Scientist: The target is a cupin domain-containing protein from Granulicella.

Target sequence: MTADEVKKLLSLQPHPREGGWYVRTWKAPEWVAVDERYDGPRRTSTAIYYLLEPATFSEMHTLQSDEIFHHYLGDAVEMLQLFANGSTQVTVIGKDIAAGQKLQHVVQRGVWQGSRLLKPAGWALLGCTVSPGFEFVDYQDASAEELIAKWPGEAERVRALTNR

Starting minibinder: DAWEEGLIKEIRETVPELRQAIAEAEEKGRRGELTPQERFLLKGLKGRLKRYLTMIEEYEASQ

A model of the two together, with the target as the first chain:
Amino acid sequence: MTADEVKKLLSLQPHPREGGWYVRTWKAPEWVAVDERYDGPRRTSTAIYYLLEPATFSEMHTLQSDEIFHHYLGDAVEMLQLFANGSTQVTVIGKDIAAGQKLQHVVQRGVWQGSRLLKPAGWALLGCTVSPGFEFVDYQDASAEELIAKWPGEAERVRALTNR
Amino acid sequence: DAWEEGLIKEIRETVPELRQAIAEAEEKGRRGELTPQERFLLKGLKGRLKRYLTMIEEYEASQ
């Protein structure tokens, strides 16, 4: 099964900012009151399919809500996380649990995250669930320069995962 | 650009959802059935609707 077949079967579309291909699969009917991090109420949860290929990456960004990543199909994904306390983490999301890859991984709100295929070949299909639900107004990116200033030890990965 | 187009598309799709949630809450309020928490939620939904309508207007004016 090829990436193009997956895109057709799941009706994936190019992500307008982050990179890769996505479709929203769930938007909860209930609204919840939230705190001042948001511009007003959100759905209780949202979910997407998210596909990465060698030519794409999920650019470094942060969200207002917690996000759970689920590995569904294909190859392993490497995620960089940058934390407010100055620490960093590299996580491999994939199917090889015997090698320590994660089938499921939580990114807490406010943590900078970016992802790409672990190897420059193949494709990966992930699920991403966000609670309270994701809206594009909640998406925040940064330049490589801004992130490297705060996390200089990750300069190479940050440059590989930014568009500016 | 593609980001701005995607953001506006989501905002346009959200407006009728906000209008429906507001209408349902206002009907419940007419029956005297809103809790303080639901009144707070309704205020928040109205604020989001106003902001989203403004964002649509600004985008269209820039086209």
């Amino acid at each position: 099964m090829t990436a193009d077949e997956v895109k057709k079967l799941l009706s994936l579309q190019p992500h307008p900012r982050e990179g890769g291909w996505y479709v929203r699969t769930w938007k909860a009917p209930e609204w919840v009151a939230v705190d001042e991090r948001y511009d007003g109420p959100r759905r209780t949860s949202t979910a997407i399919y998210y596909l990465l290929e060698p030519a794409t990456f999920s650019e470094m960004h942060t969200l207002q809500s917690d996000e759970i990543f689920h590995h569904y199909l294909g190859d392993a994904v490497e995620m960089l996380q940058l934390f407010a306390n100055g620490s960093t983490q590299v996580t491999v999301i994939g199917k090889d649990i015997a090698a320590g890859q994660k089938l499921q991984h939580v990114v807490q709100r406010g943590v900078w995250q970016g992802s790409r295929l672990l190897k420059p070949a193949g494709w990966a299909l992930l699920g991403c669930t966000v609670s309270p639900g994701f809206e594009f107004v909640d998406y925040q990116d940064a330049s490589a320069e801004e992130l490297i200033a705060k996390w200089p030890g990750e300069a190479e990965r940050v440059r590989a995962l930014t568009n500016r | 650009d593609a980001w701005e187009e995607g953001l506006i598309k989501e905002i346009r799709e959200t407006v009728p959802e906000l209008r429906q949630a507001i209408a349902e809450a206002e009907e419940k309020g007419r029956r005297g059935e809103l809790t303080p928490q639901e009144r707070f939620l309704l205020k928040g939904l109205k604020g989001r609707l106003k902001r989203y309508l403004t964002m649509i207007e600004e985008y269209e004016a820039s086209q």

Colleague: All structures and outcomes here are computed, and none has been measured experimentally.

Scientist: The first mutant is A2G+L41I+G44D+R48E. What do those binder residues touch?

Colleague: A2 and G44 graze the target, L41 rests on target W31, V32, A33 and P41, and R48 forms salt bridges with target D39 and E135. The mutant ranks far lower, with no reliable pose. New acids may repel those target carboxylates, though no change is isolated.

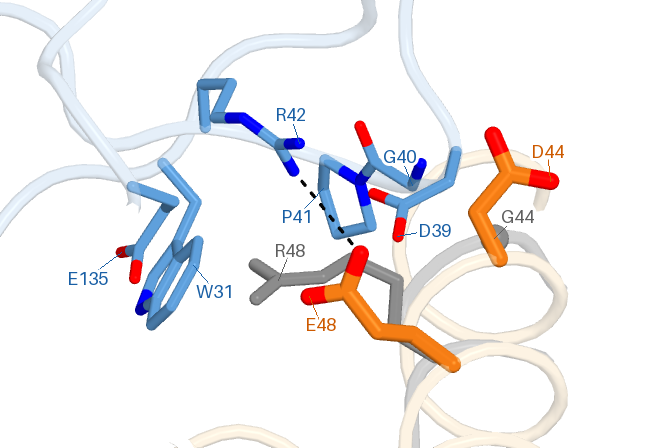
R48E and G44D near target D39, P41 and E135, with old side chains gray, new ones orange and target residues blue. Here and below, any dashes link polar atoms that lie close in one sampled model; some don't hold up in repeat predictions, and the text doesn't count them.

Scientist: What about E10Q+L18F+L41F?

Colleague: Binder E10 pairs with target R24, while both leucines contact target W31. Predicted affinity falls sharply, and the binder has no dependable placement. Two phenylalanines might crowd the tryptophan.

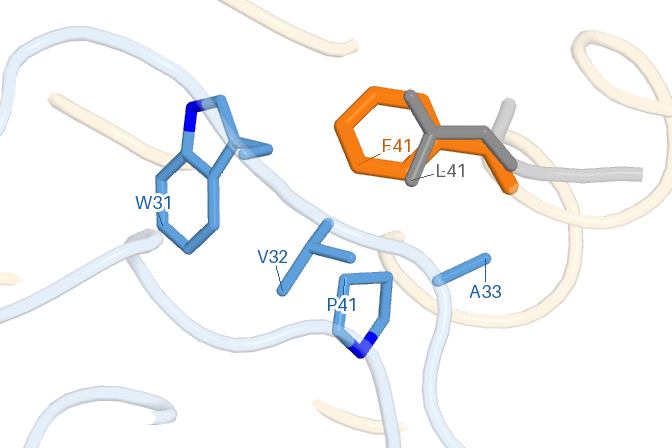
L41F beside target W31, V32, A33 and P41.

Scientist: And D1G+A2V+F40H+L45M?

Colleague: Binder D1 has no lasting contact, A2 brushes target P16, F40 meets target A33, and L45 lies against target W31 and P41. This ranks lower. V2 packs against P16 and M45 keeps the leucine's partners, but H40 hardly reaches A33, possibly costing nonpolar contact.

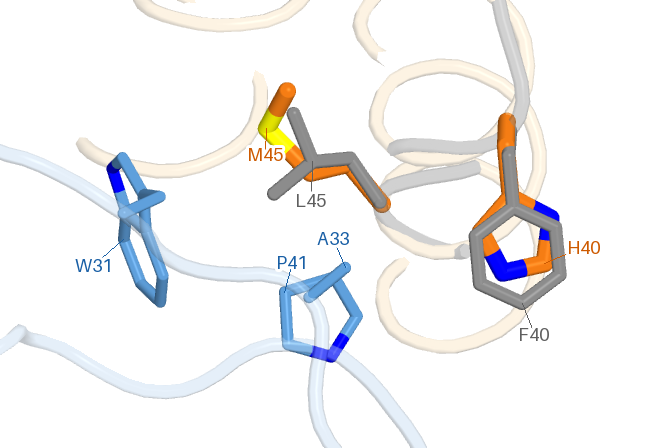
L45M and F40H with target W31, A33 and P41.

Scientist: What does R48K do alone?

Colleague: Besides its salt bridges, the arginine hydrogen-bonds to the target's P41 backbone, near target R42. The modelled interface improves, making this the working design. Lysine keeps those polar links and adds packing on target W31. Its slimmer positive tip may fit this crowded spot better.

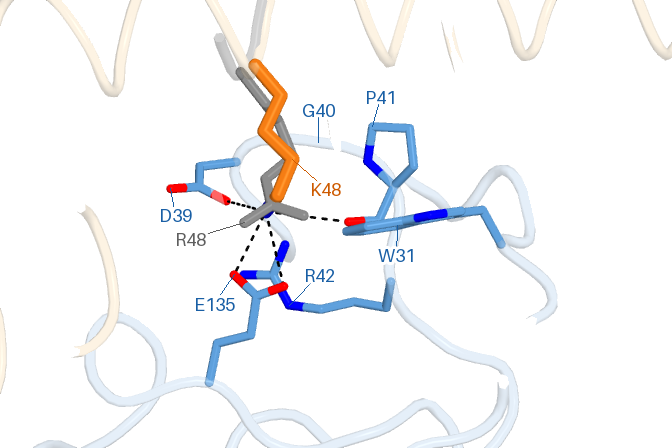
R48K among target W31, D39, P41, R42 and E135.

Scientist: Next is D1G+A2V+T14I.

Colleague: The first two positions offer little contact, and binder T14 only skims target W31. Predicted binding is stronger, and all three changes carry forward. I14 packs against target E135, and binder Y52 gains a hydrogen bond to target D39. Isoleucine may fill space better, though it shares the credit.

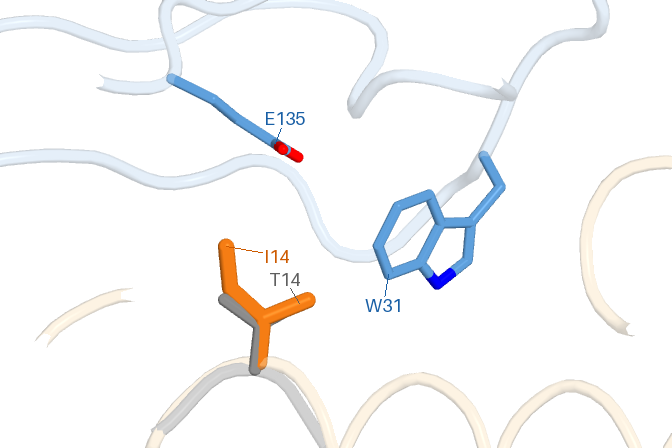
T14I with target W31 and E135.

Scientist: How about G6R+E10Q+I11V+L18V?

Colleague: Binder G6 and I11 make glancing contacts, E10 binds target R24 and the F136 backbone, and L18 meets target W31. It ranks higher and becomes the working design. R6 packs on target P16, while Q10 gives up the salt bridge but keeps the backbone hydrogen bond. Binder W3, K48 and M55 gain contacts with target Y139, W31 and V137, respectively, so broader packing may explain it.

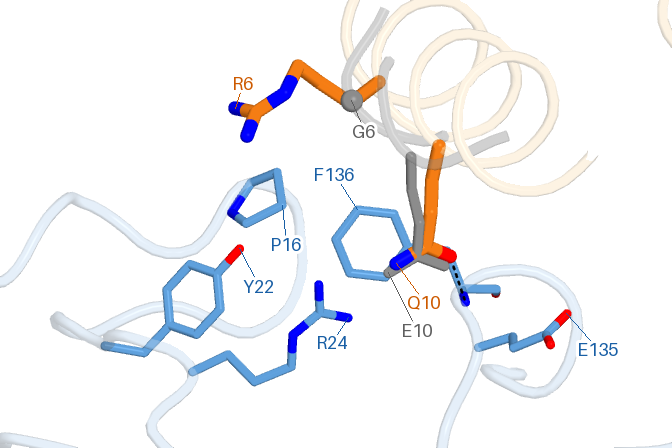
E10Q and G6R near target P16, R24 and F136.

Scientist: What if V18L restores the leucine?

Colleague: The valine sits against target W31. The ranking is essentially unchanged, so V18 stays. Leucine touches the same ring, suggesting either aliphatic side chain serves.

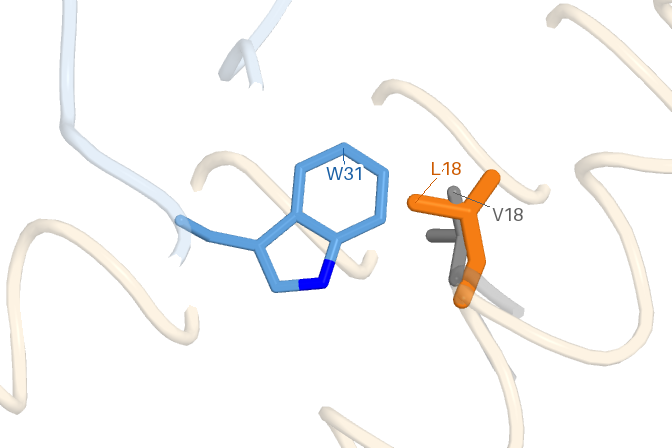
V18L against target W31.

Scientist: And L45M by itself?

Colleague: Binder L45 covers target W31 and P41. Predicted affinity holds about steady, and leucine is retained. Methionine, also flexible and nonpolar, reaches both partners.

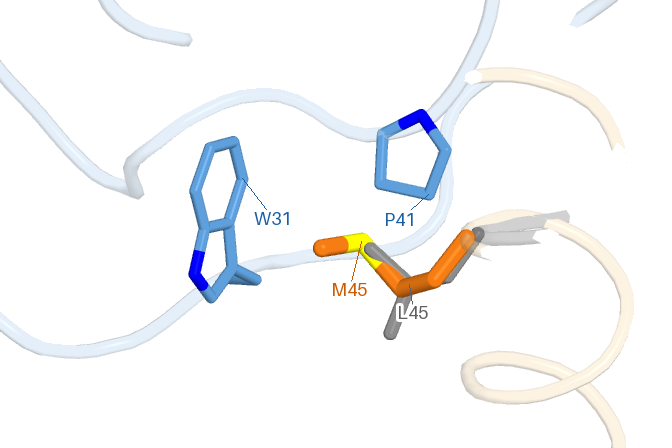
L45M beside target W31 and P41.

Scientist: What happens with Q10A+K48R+R51I+Y52F?

Colleague: Binder Q10 bonds to the target's F136 backbone, K48 and Y52 engage target E135, and R51 leans on target D39. The modelled interface deteriorates badly, leaving no trustworthy pose. Stripping several polar groups facing this acidic region is a plausible cause.

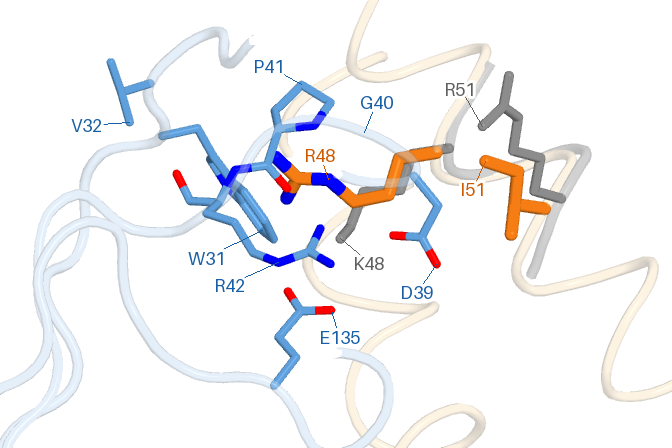
K48R and R51I laid onto the earlier pose, near target D39, P41 and E135.

Scientist: Then V11I+I14T+K48R+Y52F?

Colleague: Binder V11 grazes target V137, and the other three contact target E135. The modelled interaction gets much weaker. R48 bridges both target acids, D39 and E135, but T14 loses the isoleucine's packing and F52 cannot hydrogen-bond. Those losses may add to the cost of undoing R48K.

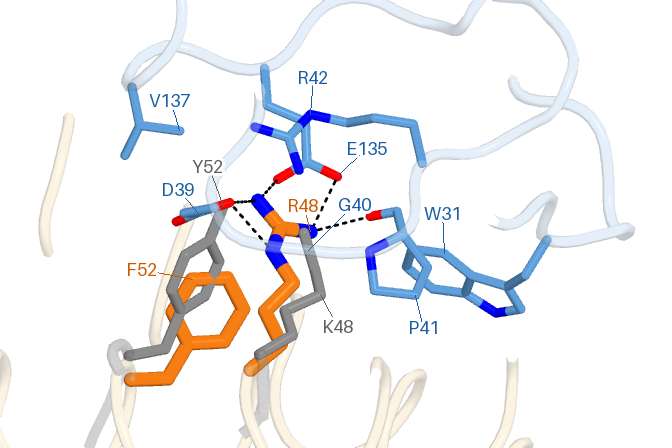
K48R and Y52F near target D39, E135 and V137.

Scientist: What about E17A+L45N+K48R?

Colleague: Binder E17 forms salt bridges with target K27 and R43, while L45 and K48 pack against target W31 and P41. It ranks far lower, without a credible pose. Removing the acid and putting a polar amide on a nonpolar patch could both hurt.

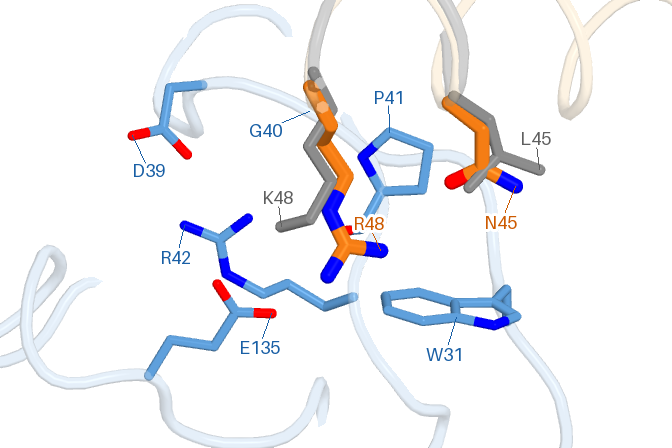
K48R and L45N laid onto the earlier pose, near target W31, P41 and E135.

Scientist: And E17D+G44L+L45M?

Colleague: E17 holds those two basic target residues, G44 skims target G40 and P41, and L45 covers target W31 and P41. Predicted binding is much weaker. D17 keeps both bridges, M45 keeps its partners and L44 reaches target A33, but binder W3 loses target P16, F136 and Y139. The first helix may have shifted.

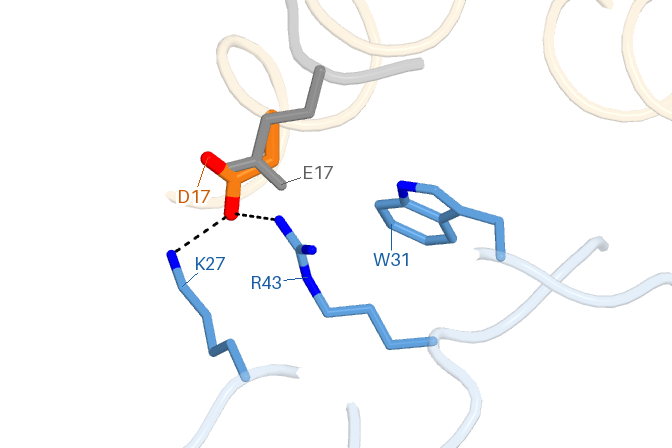
E17D with target K27, W31 and R43.

Scientist: How does E17D+V18L+Q37S fare?

Colleague: Binder E17 and V18 meet target K27, R43 and W31, while Q37 has no regular partner. Predicted affinity falls. The bridges persist, but binder K48, R51 and M55 each lose a packing contact. Since V18L alone is neutral, the shorter acid is the likelier cause.

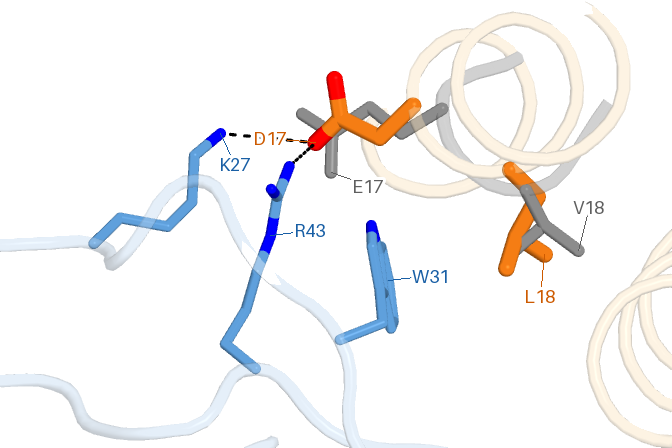
E17D and V18L near target K27, W31 and R43.

Scientist: What about E17D alone?

Colleague: The glutamate spans target K27 and R43. This mutant ranks far lower. Aspartate still pairs with both, yet binder W3 loses target P16, R17 and F136, and binder R6 nears the like-charged R17. A shorter reach may pull the helix out of position, though the contacts don't explain why the previous mutant suffers less.

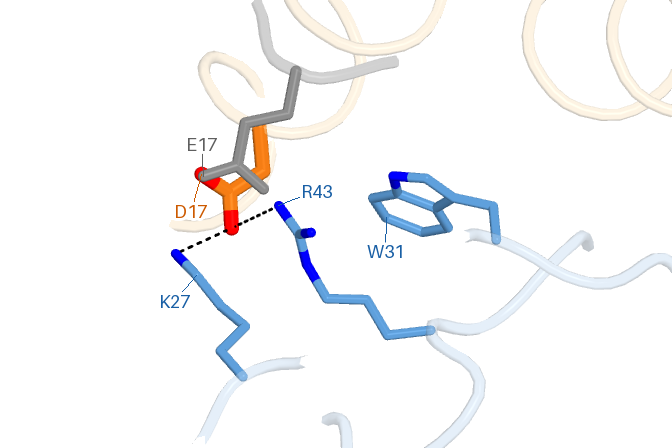
E17D beside target K27 and R43.

Scientist: What does Q10W do?

Colleague: The glutamine packs on target F136 and bonds to its backbone. The modelled interaction gets weaker. Tryptophan contacts target P16 and F136 but drops that hydrogen bond, and the extra bulk apparently cannot compensate.

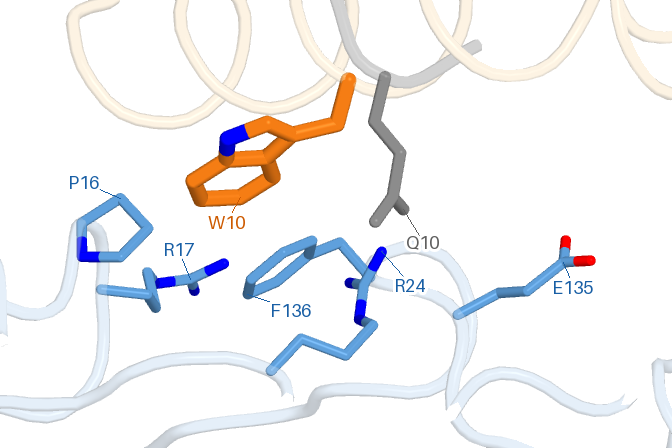
Q10W near target P16, R24 and F136.

Scientist: And E17I?

Colleague: Binder E17 supplies the negative charge for target K27 and R43. Predicted affinity drops steeply, and no convincing pose emerges. Isoleucine cannot form salt bridges, so this position seems to need charge as well as length.

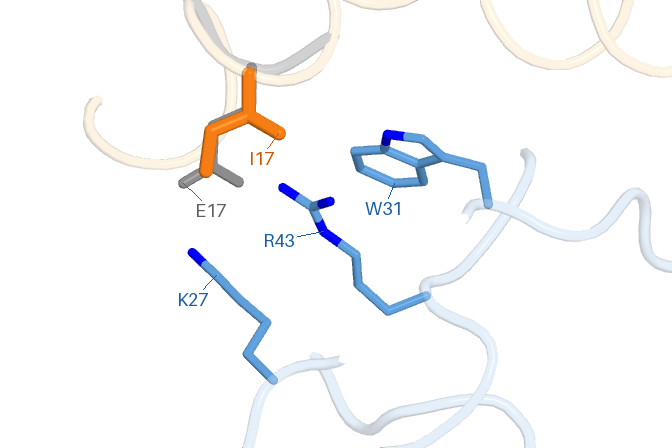
E17I laid onto the earlier pose, near target K27 and R43.

Scientist: What of L7V+Q10G+E17M+L45M?

Colleague: Binder L7 and Q10 contact target F136, E17 makes its bridges, and L45 sits on target W31. The mutant ranks far lower. It adopts a different pose, with M17 on target P14 and M45 on target R17. Losing several anchors probably frees it from the original arrangement.

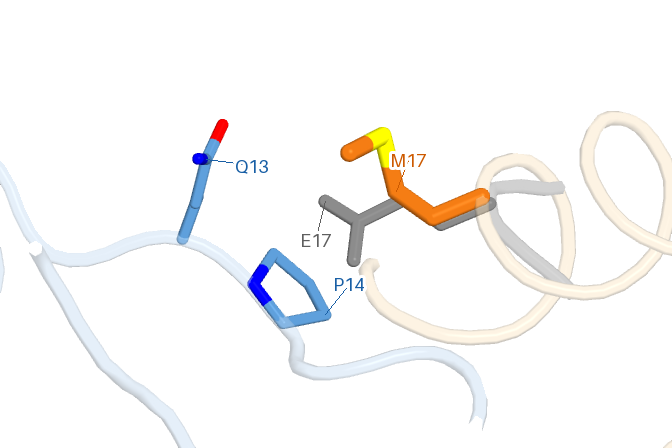
E17M with the old binder laid onto the new pose, near target Q13 and P14.

Scientist: How about G44L+L45M+R51K?

Colleague: Binder G44 and L45 adjoin target P41, and R51 rests on target D39. The modelled interface deteriorates. M45 and K51 keep their partners and L44 packs on target A33 and P41, but binder Q10 loses its backbone bond. Bulk at position 44 may nudge the binder aside.

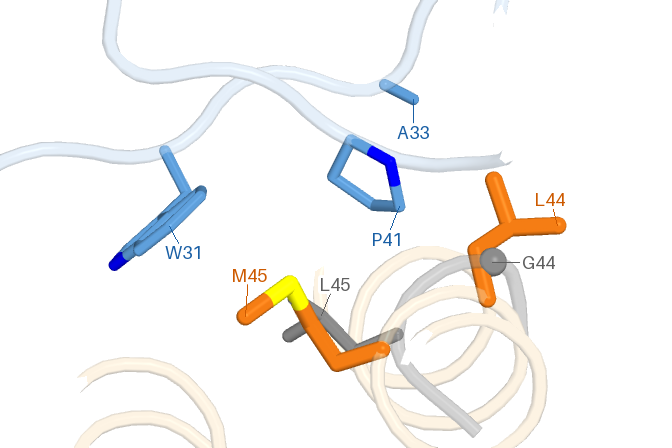
L45M and G44L with target W31, A33 and P41.

Scientist: And V18L+L41F+R51M?

Colleague: Binder V18 and L41 share target W31, and R51 touches target D39. Predicted binding is far weaker. L18 and F41 keep their partners, but M51 loses contact, as does binder F40, and binder A21 and K48 leave W31. The larger ring may wedge its neighbours away, though losing the arginine could also matter.

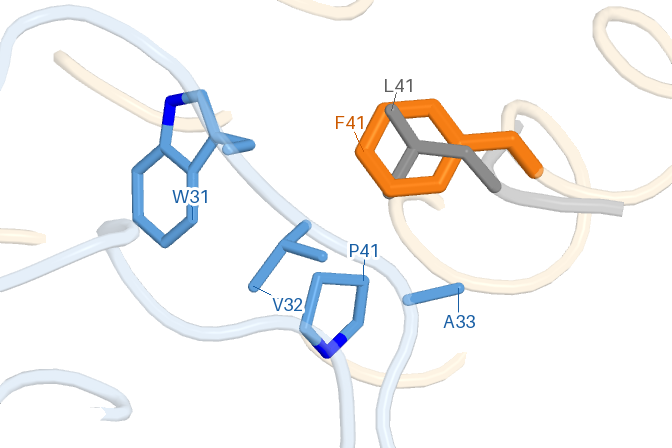
L41F against target W31, V32, A33 and P41.

Scientist: Which design is best overall?

Colleague: The working design, carrying D1G+A2V+G6R+E10Q+I11V+T14I+L18V+R48K, ranks far higher than the start and has a confidently predicted interface.

Final sequence: GVWEERLIKQVREIVPEVRQAIAEAEEKGRRGELTPQERFLLKGLKGKLKRYLTMIEEYEASQ

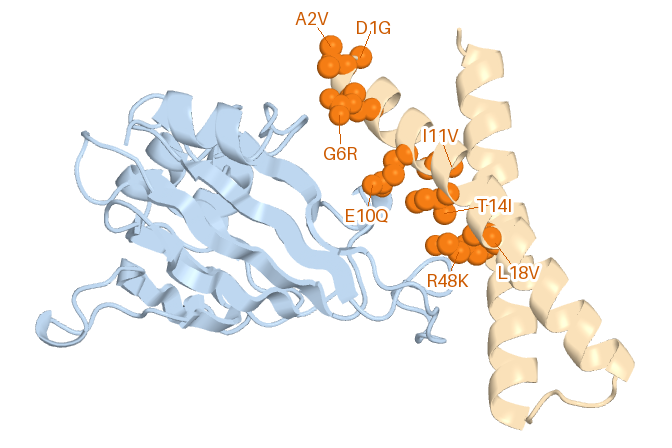
The final complex, with the target pale blue, the binder pale orange and side chains differing from the start as orange spheres.

Scientist: So what does this target want from a binder?

Colleague: The predictions favor nonpolar cover on two patches. Binder W3 and L7 meet the one around target F136, with R6 on target P16 and M55 on target V137. Binder V18, A21, L41 and L45 surround target W31, with F40 on target A33. Leucine at 18 or methionine at 45 is tolerated.

The clearest polar preferences are glutamate at binder position 17, for target K27 and R43, and lysine over arginine at 48, for target E135 and the P41 backbone. Glutamine beats tryptophan at 10, seemingly through its backbone hydrogen bond. Binder I14, R51 and Y52 appear to suit target D39 and E135, although none is tested alone.

The predictions argue against shortening or neutralizing E17. From combined changes only, they also discourage acids facing target D39 and E135, a polar residue at 45, and extra bulk at 41 or 44.